Recognition of a DUF190 protein by a minibinder

A tyrosine stood out among the strands of the DUF190 domain-containing protein from Rubrobacter, offering a partner both an aromatic ring and a hydroxyl group. This protein was the target of an 85-residue minibinder.

Target sequence: MSYSDATRARVYLRESAEFRGEPTYRLIVQAFRRAGITDLSVHRGIMGFDRASGVLSSRPLRFHADLPLVVEAVGDREQVESALPEIRSCLSRGLITLSDVQLYVSD

Starting binder: MRVWIMFVLEDSNEEKKKKAKELVDEIDDKILDFIEDVVDESDDDKNGKKNAVFTFDDGTTLRVEAHKAKKDDEIIIAVNIKLEN

Backbone model:
């Protein structure tokens, strides 16, 4: 059994986000695929909301119907980073996180 | 200033998603306090990362890890949730 180093990217966006008439999450998946990444997934979040920051603690949570999506990619650092400029160009509201991970591969 | 908060479960199991929603609703005042601390964190020029653990009477643990980005008049927070029994 062995470990290999990898980079995990998570791109958080609204499910409804579009760029030039295309769903943004599809454009993100395509950008990762063009970078040679095959370990890709898209997950829907469980809830999300917008709120003015000055009223956070004084109101109960309110949920919106427009759920978050997360596009997750795992690849080597250069693959993942090579996709980011294209992803940033179509991601108007969102968050990208990068993490170092170790992949466990059974022999 | 607007705050957009996203909650994402680390597990795709639908029953766990339902339970995570119920648990967040149960402690929504504590979750709001945590998020306010994340918003108020003065790591001013960097994206921040914060963790919290909430334990329930049945031994269930809700672990949360928040990531923050700040741009213009908007703060975006992604809260990753791990549900453990």
């Amino acid at each position: 059994m062995s470990y290999s180093d990898a980079t995990r990217a998570r791109v958080y966006l609204r499910e409804s986000a579009e760029f030039r008439g295309e769903p943004t999450y599809r454009l993100i998946v395509q950008a990762f695929r063009r970078a040679g990444i095959t370990d890709l997934s898209v997950h829907r979040g469980i809830m999300g909301f917008d709120r003015a920051s000055g009223v956070l603690s004084s109101r109960p949570l309110r949920f919106h119907a427009d759920l978050p999506l997360v596009v997750e990619a795992v690849g080597d650092r250069e693959q993942v980073e090579s996709a980011l400029p294209e992803i940033r160009s179509c991601l108007s509201r969102g968050l990208i996180t990068l993490s170092d991970v170790q992949l466990y591969v059974s022999d | 200033m607007r705050v957009w908060i996203m909650f994402v479960l680390e597990d795709s199991n639908e029953e766990k998603k339902k339970k995570a929603k119920e648990l967040v609703d149960e402690i929504d005042d504590k979750i709001l306090d945590f998020i306010e601390d994340v918003v108020d964190e003065s790591d001013d020029d960097k994206n921040g990362k914060k963790n919290a653990v909430f334990t329930f009477d049945d031994g269930t643990t809700l672990r949360v890890e928040a990531h923050k980005a700040k741009k213009d008049d908007e703060i975006i927070i992604a809260v990753n949730i791990k549900l453990e029994n």

All structures and effects on binding described here were computed, and stand as plausible estimates rather than measurements.

The binder's first strand paired with the target through backbone hydrogen bonds to I46, M47, F49 and R51. Its first helix lay against target I46, M47 and L61, and its fourth strand met the target's R93, G94 and the tyrosine, Y12. Each variant carried one edit to the parent sequence, meaning the best binder up to that point.

The first edit, I35→L, altered a helix residue that only grazed target L56. Relative to the parent sequence, it gave a binder predicted to be about equivalent, and was not kept. Leucine brushed target F49, L56 and L61, apparently too lightly to matter.

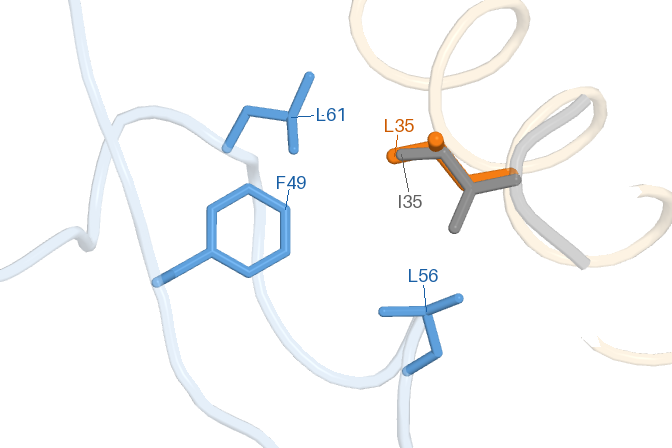
Binder edit I35→L, with the old side chain in gray, the new one in orange, and target F49, L56 and L61 in blue. Here and below, any dashes link polar atoms that lie close in one sampled model; only those that persist from model to model count as bonds in the text.

In the same helix, I31→S replaced an isoleucine resting against target L61. The edit was predicted to render the binder less potent, and isoleucine stayed. The complex could not be modelled with confidence, but small, polar serine would presumably cover the target's leucine poorly.

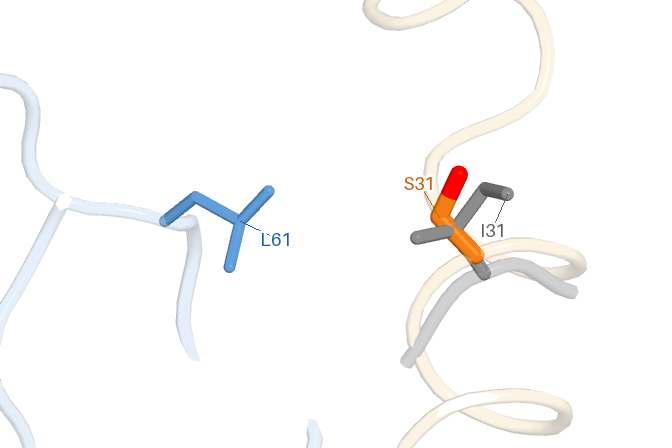
Binder edit I31→S beside target L61.

D28→E lengthened an acidic helix residue that also touched target L61. In this variant the binder's predicted hold was stronger, and it became the parent sequence. Glutamate packed against target P60 and L61 and hydrogen-bonded to the L61 backbone. The extra methylene probably supplied the reach needed to engage this loop.

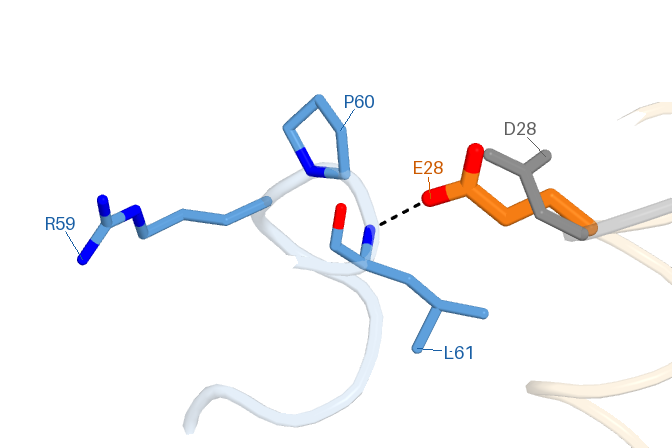
Binder edit D28→E with target R59, P60 and L61.

L32→K put a charge in place of a helix leucine lying against target S57 and L61. Computed affinity showed a steep decline from the parent sequence, and the edit was discarded. No dependable pose emerged; a likely cause was the cost of partly burying lysine's charge beside the target's leucine.

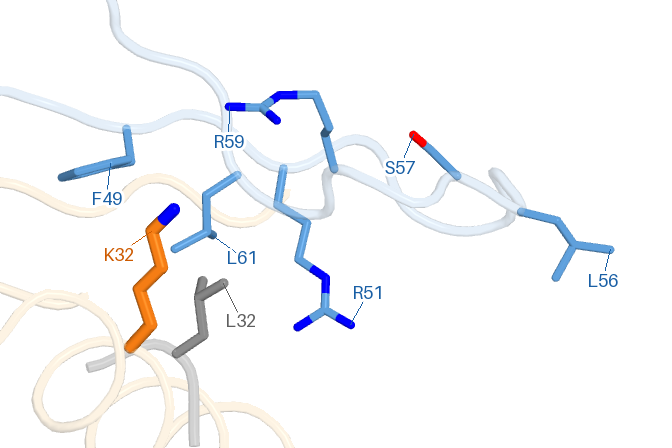
Binder edit L32→K among target F49, R51, L56, S57, R59 and L61.

Earlier in the helix, K17→H changed a lysine that leaned on target I46. This made a poorer binder in the prediction, so lysine remained. The new contacts were uncertain, though a short, rigid ring may have been unable to follow the target's isoleucine as lysine's flexible hydrocarbon stem did.

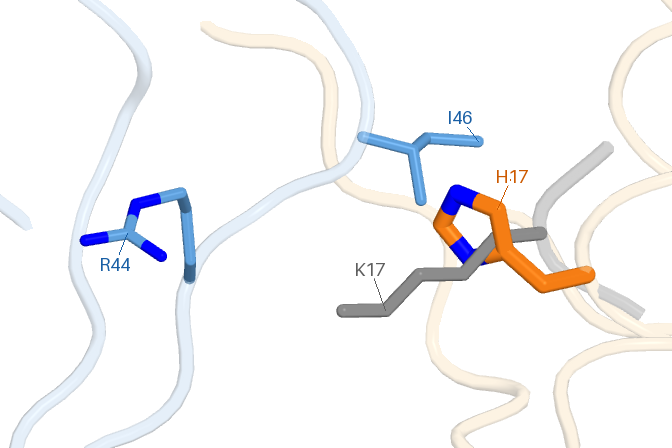
Binder edit K17→H, laid onto the parent's pose, with target R44 and I46.

E28→W exchanged the helix glutamate that engaged target P60 and L61 for tryptophan. The edit was expected to leave the binder far less potent, and glutamate was retained. The variant had no reliable placement. Taken with the aspartate result, this suggested that the loop rewarded slender, polar reach and did not accommodate a bulky ring.

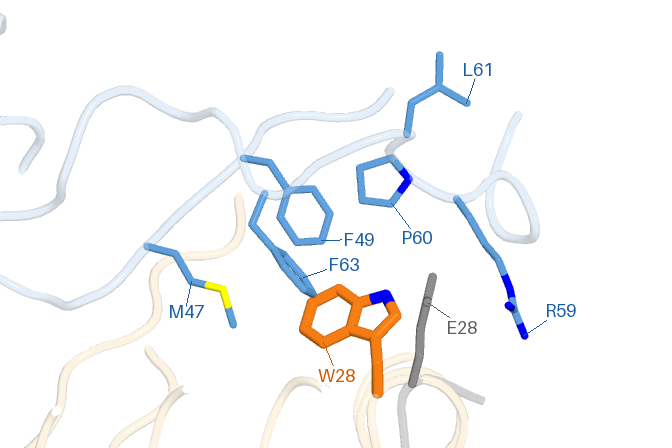
Binder edit E28→W with target M47, F49, R59, P60, L61 and F63.

On the first strand, W4→L replaced a tryptophan spread across target L13, R14, R93 and G94. The modelled hold was stronger, and the edit was carried forward. Leucine still met target R14 and R93, while binder M6 gained packing against target L13 and binder K17 a hydrogen bond to the backbone of target R44. The smaller side chain may have let the surfaces settle closer together.

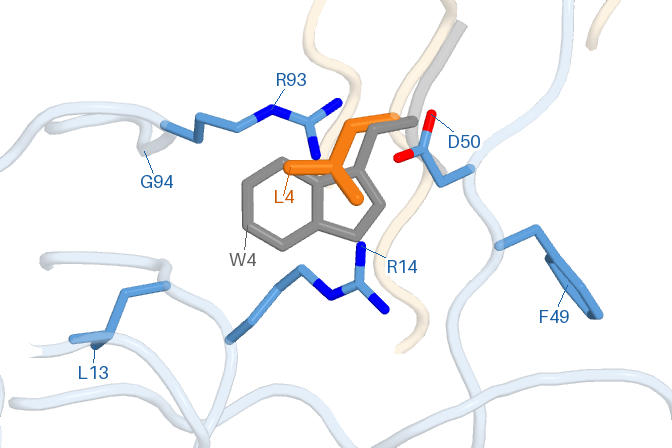
Binder edit W4→L with target L13, R14, R93 and G94 among its neighbours.

E74→D shortened a fourth-strand glutamate that both lay along target R93 and formed a salt bridge with it. Predicted affinity fell far below that of the parent sequence, which stood. Aspartate kept the salt bridge but lost the packing, and a new contact between binder F7 and target L61 did not compensate. Length, it seemed, mattered as well as charge.

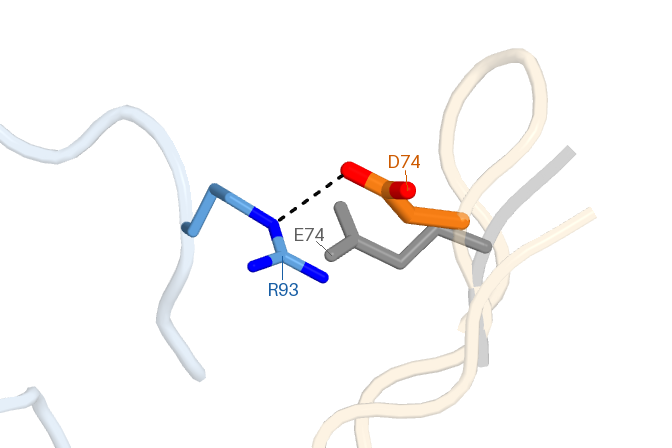
Binder edit E74→D opposite target R93.

I76→N made a polar residue of the fourth-strand isoleucine covering target R93 and G94. The result was predicted to be a much poorer binder and was set aside. Its pose was unresolved, but asparagine probably made an inadequate substitute for a nonpolar cover over the glycine and the arginine's stem.

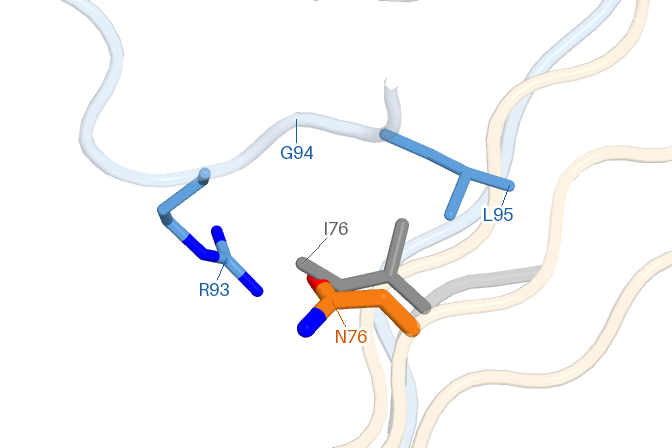
Binder edit I76→N, laid onto the parent's pose, with target R93, G94 and L95.

Further along that strand, A78→I enlarged an alanine sitting against target Y12. By calculation, it rendered the binder far less potent, and alanine stayed. With no trustworthy structure, crowding of the tyrosine by the branched side chain could only be inferred.

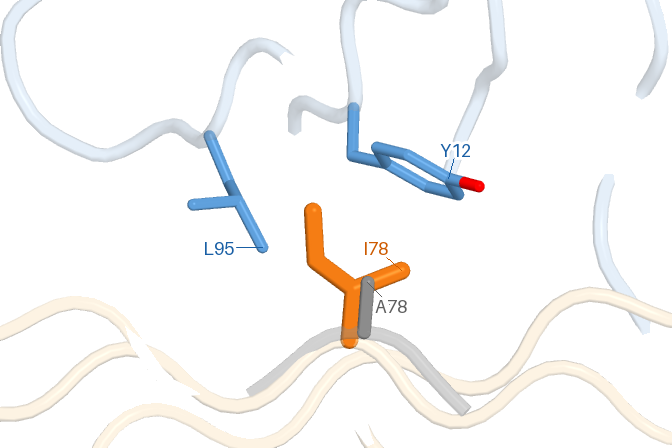
Binder edit A78→I, laid onto the parent's pose, with target Y12 and L95.

I81→M changed a fourth-strand residue that scarcely reached target I46. The variant's predicted hold was stronger, and methionine entered the parent sequence. It touched target I46 just as lightly, so the contacts did not explain the gain.

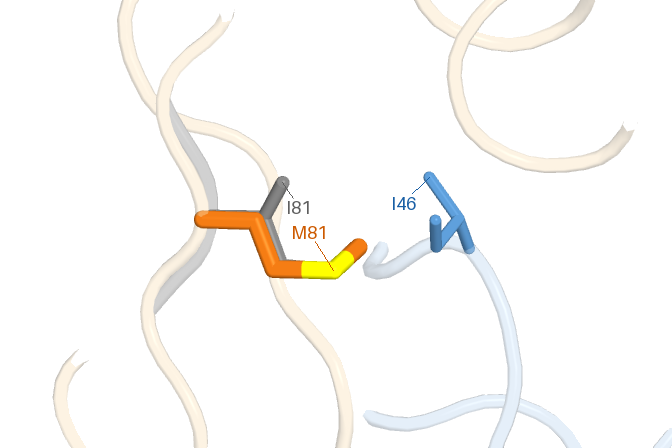
Binder edit I81→M near target I46.

E10→Q neutralized a loop glutamate that formed a salt bridge with target R10. Computed affinity declined sharply, and the edit was dropped. The bound arrangement was uncertain, but because glutamine is nearly the same size, the lost charge was the likeliest cause.

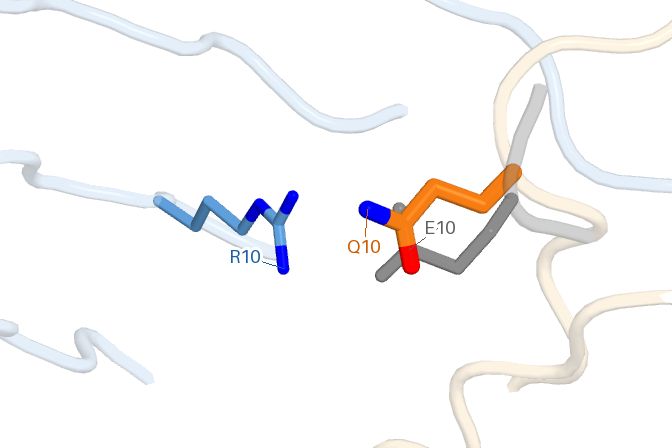
Binder edit E10→Q opposite target R10.

A78→F placed an aromatic ring where the fourth-strand alanine met target Y12. Relative to the parent sequence, it made a far poorer binder in the prediction and was rejected. No credible pose was found. Like the isoleucine variant, it implied that there was little room opposite the tyrosine.

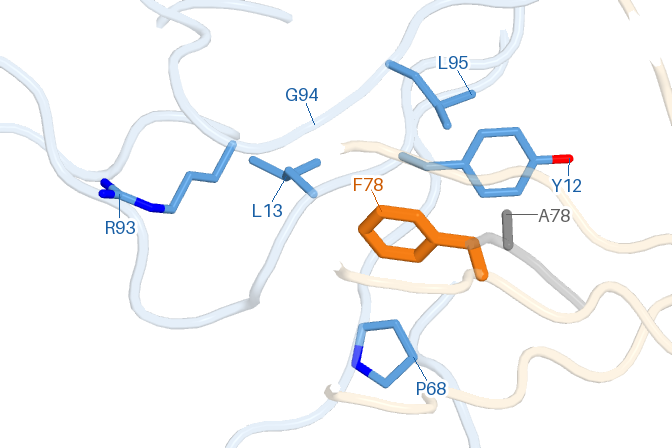
Binder edit A78→F with target Y12, L13, P68, R93, G94 and L95.

F7→I altered a first-strand residue that paired with the backbone of target I46 and M47 and packed against both, as well as target F49. The binder was predicted to be about equally potent, and phenylalanine remained. Isoleucine kept these contacts except that with F49, and binder N80 lost its hydrogen bond to target Y12. The preserved backbone pairing may have mattered more than the ring.

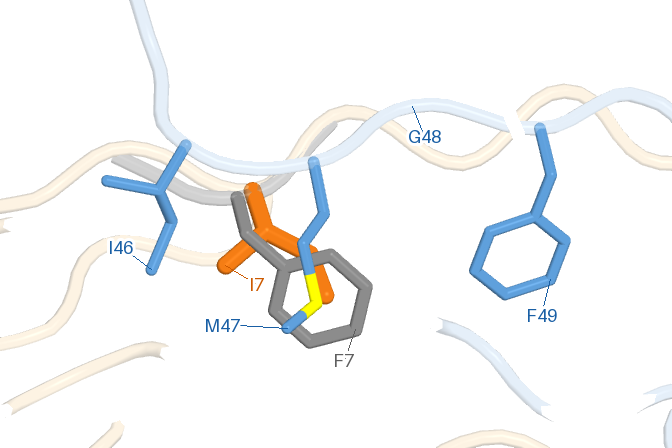
Binder edit F7→I along target I46, M47, G48 and F49.

L9→H replaced a first-strand leucine in only glancing contact with target I46. The modelled hold was much weaker, and leucine was retained. The variant could not be placed reliably, and so slight a contact did not account for the loss; the leucine may instead have supported the binder's own fold.

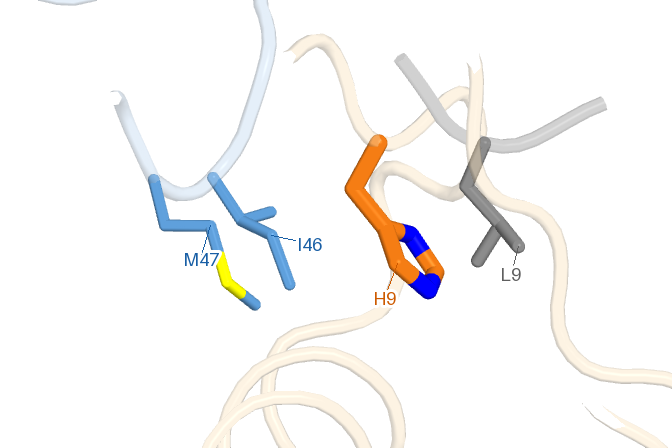
Binder edit L9→H near target I46 and M47.

I5→V trimmed a first-strand residue that paired with the backbone of target F49 and also packed against it. Predicted affinity improved over the parent sequence, and the edit was adopted. Valine preserved both interactions, while binder L32 gained contact with target F49. Removing a little bulk perhaps allowed the helix to close on the ring.

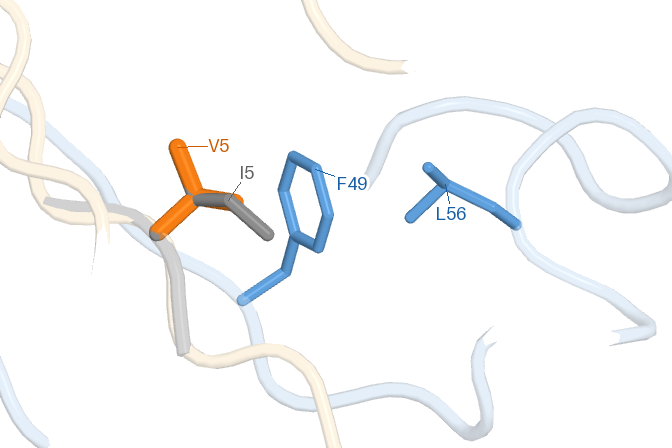
Binder edit I5→V with target F49 and L56.

R2→G removed a first-strand side chain that lay against target D50, R51 and A52, with a salt bridge to D50 and a hydrogen bond to its backbone. The edit gave a binder computed to be roughly equivalent, and was not kept. Glycine merely skimmed target R51 and A52, and binder V3, K21 and E28 lost packing against target L56, F63 and P60, respectively. New contacts possibly offset this: binder M1 gained a backbone hydrogen bond to target S53, and target R59 formed a salt bridge with binder D29 and packed against binder L32.

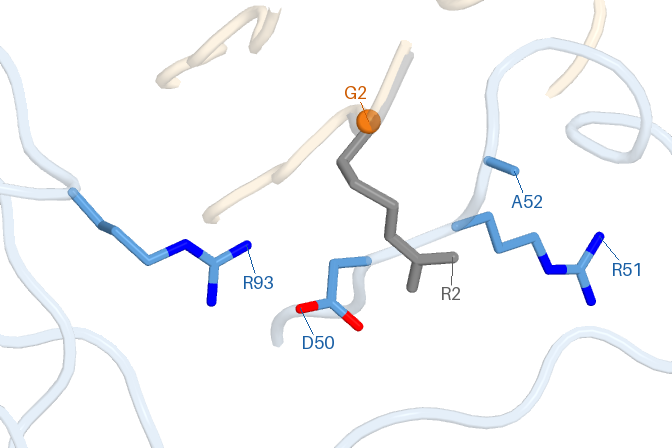
Binder edit R2→G with target D50, R51, A52 and R93.

F7→I recurred in the parent sequence now carrying V5, where the phenylalanine retained its backbone pairing and rested on target M47 and F49. Predicted potency was about the same, and the parent stood. Isoleucine kept the pairing and packed against target I46 and M47. Binder V8, K17 and I35 gained contacts with target G45, R44 and F49, respectively, while binder L32 lost its packing with target F49 and binder M81 with target I46. These shifts seemingly cancelled out.

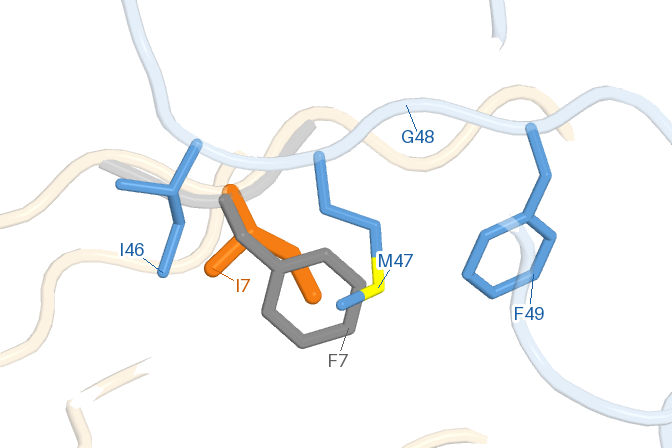
Binder edit F7→I beside target I46, M47, G48 and F49.

The best design overall combined W4→L, I5→V, D28→E and I81→M. It was predicted to bind far better than the starting design, with a confidently modelled interface.

Final binder: MRVLVMFVLEDSNEEKKKKAKELVDEIEDKILDFIEDVVDESDDDKNGKKNAVFTFDDGTTLRVEAHKAKKDDEIIIAVNMKLEN

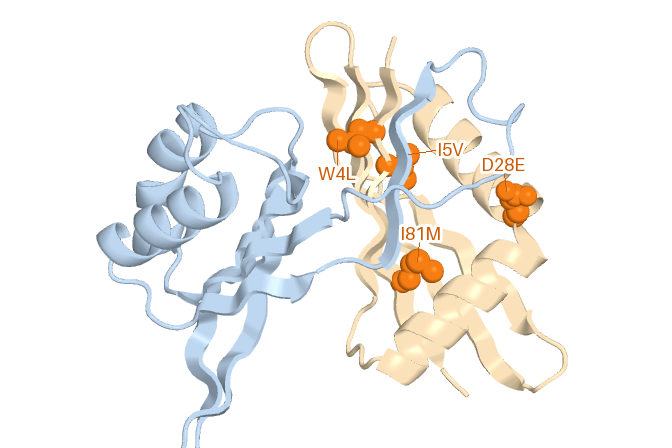
The whole final complex, with the target in pale blue, the binder in pale orange, and side chains that differ from the start as orange spheres.

For this target, the predictions favored a binder strand paired with the backbone of target I46, M47, F49 and R51. On that strand they preferred moderate nonpolar side chains, leucine at position 4 and valine at 5, and accepted phenylalanine or isoleucine at 7 and arginine or glycine at 2. In the binder's helix they favored nonpolar I31 and L32 against target L61, a glutamate at 28 long enough to reach that loop's backbone, and lysine over histidine at 17, beside target I46. Binder L9 and M81 were preferred for reasons the contacts left open.

Around the target's tyrosine and arginines, the predictions called for a small binder residue at 78 opposite Y12, a nonpolar one at 76 over R93 and G94, and glutamates at 10 and 74 to meet R10 and R93. They weighed against bulk at binder positions 28 and 78, polar or charged replacements at 9, 31, 32 and 76, neutralizing the acid at 10, and shortening the one at 74.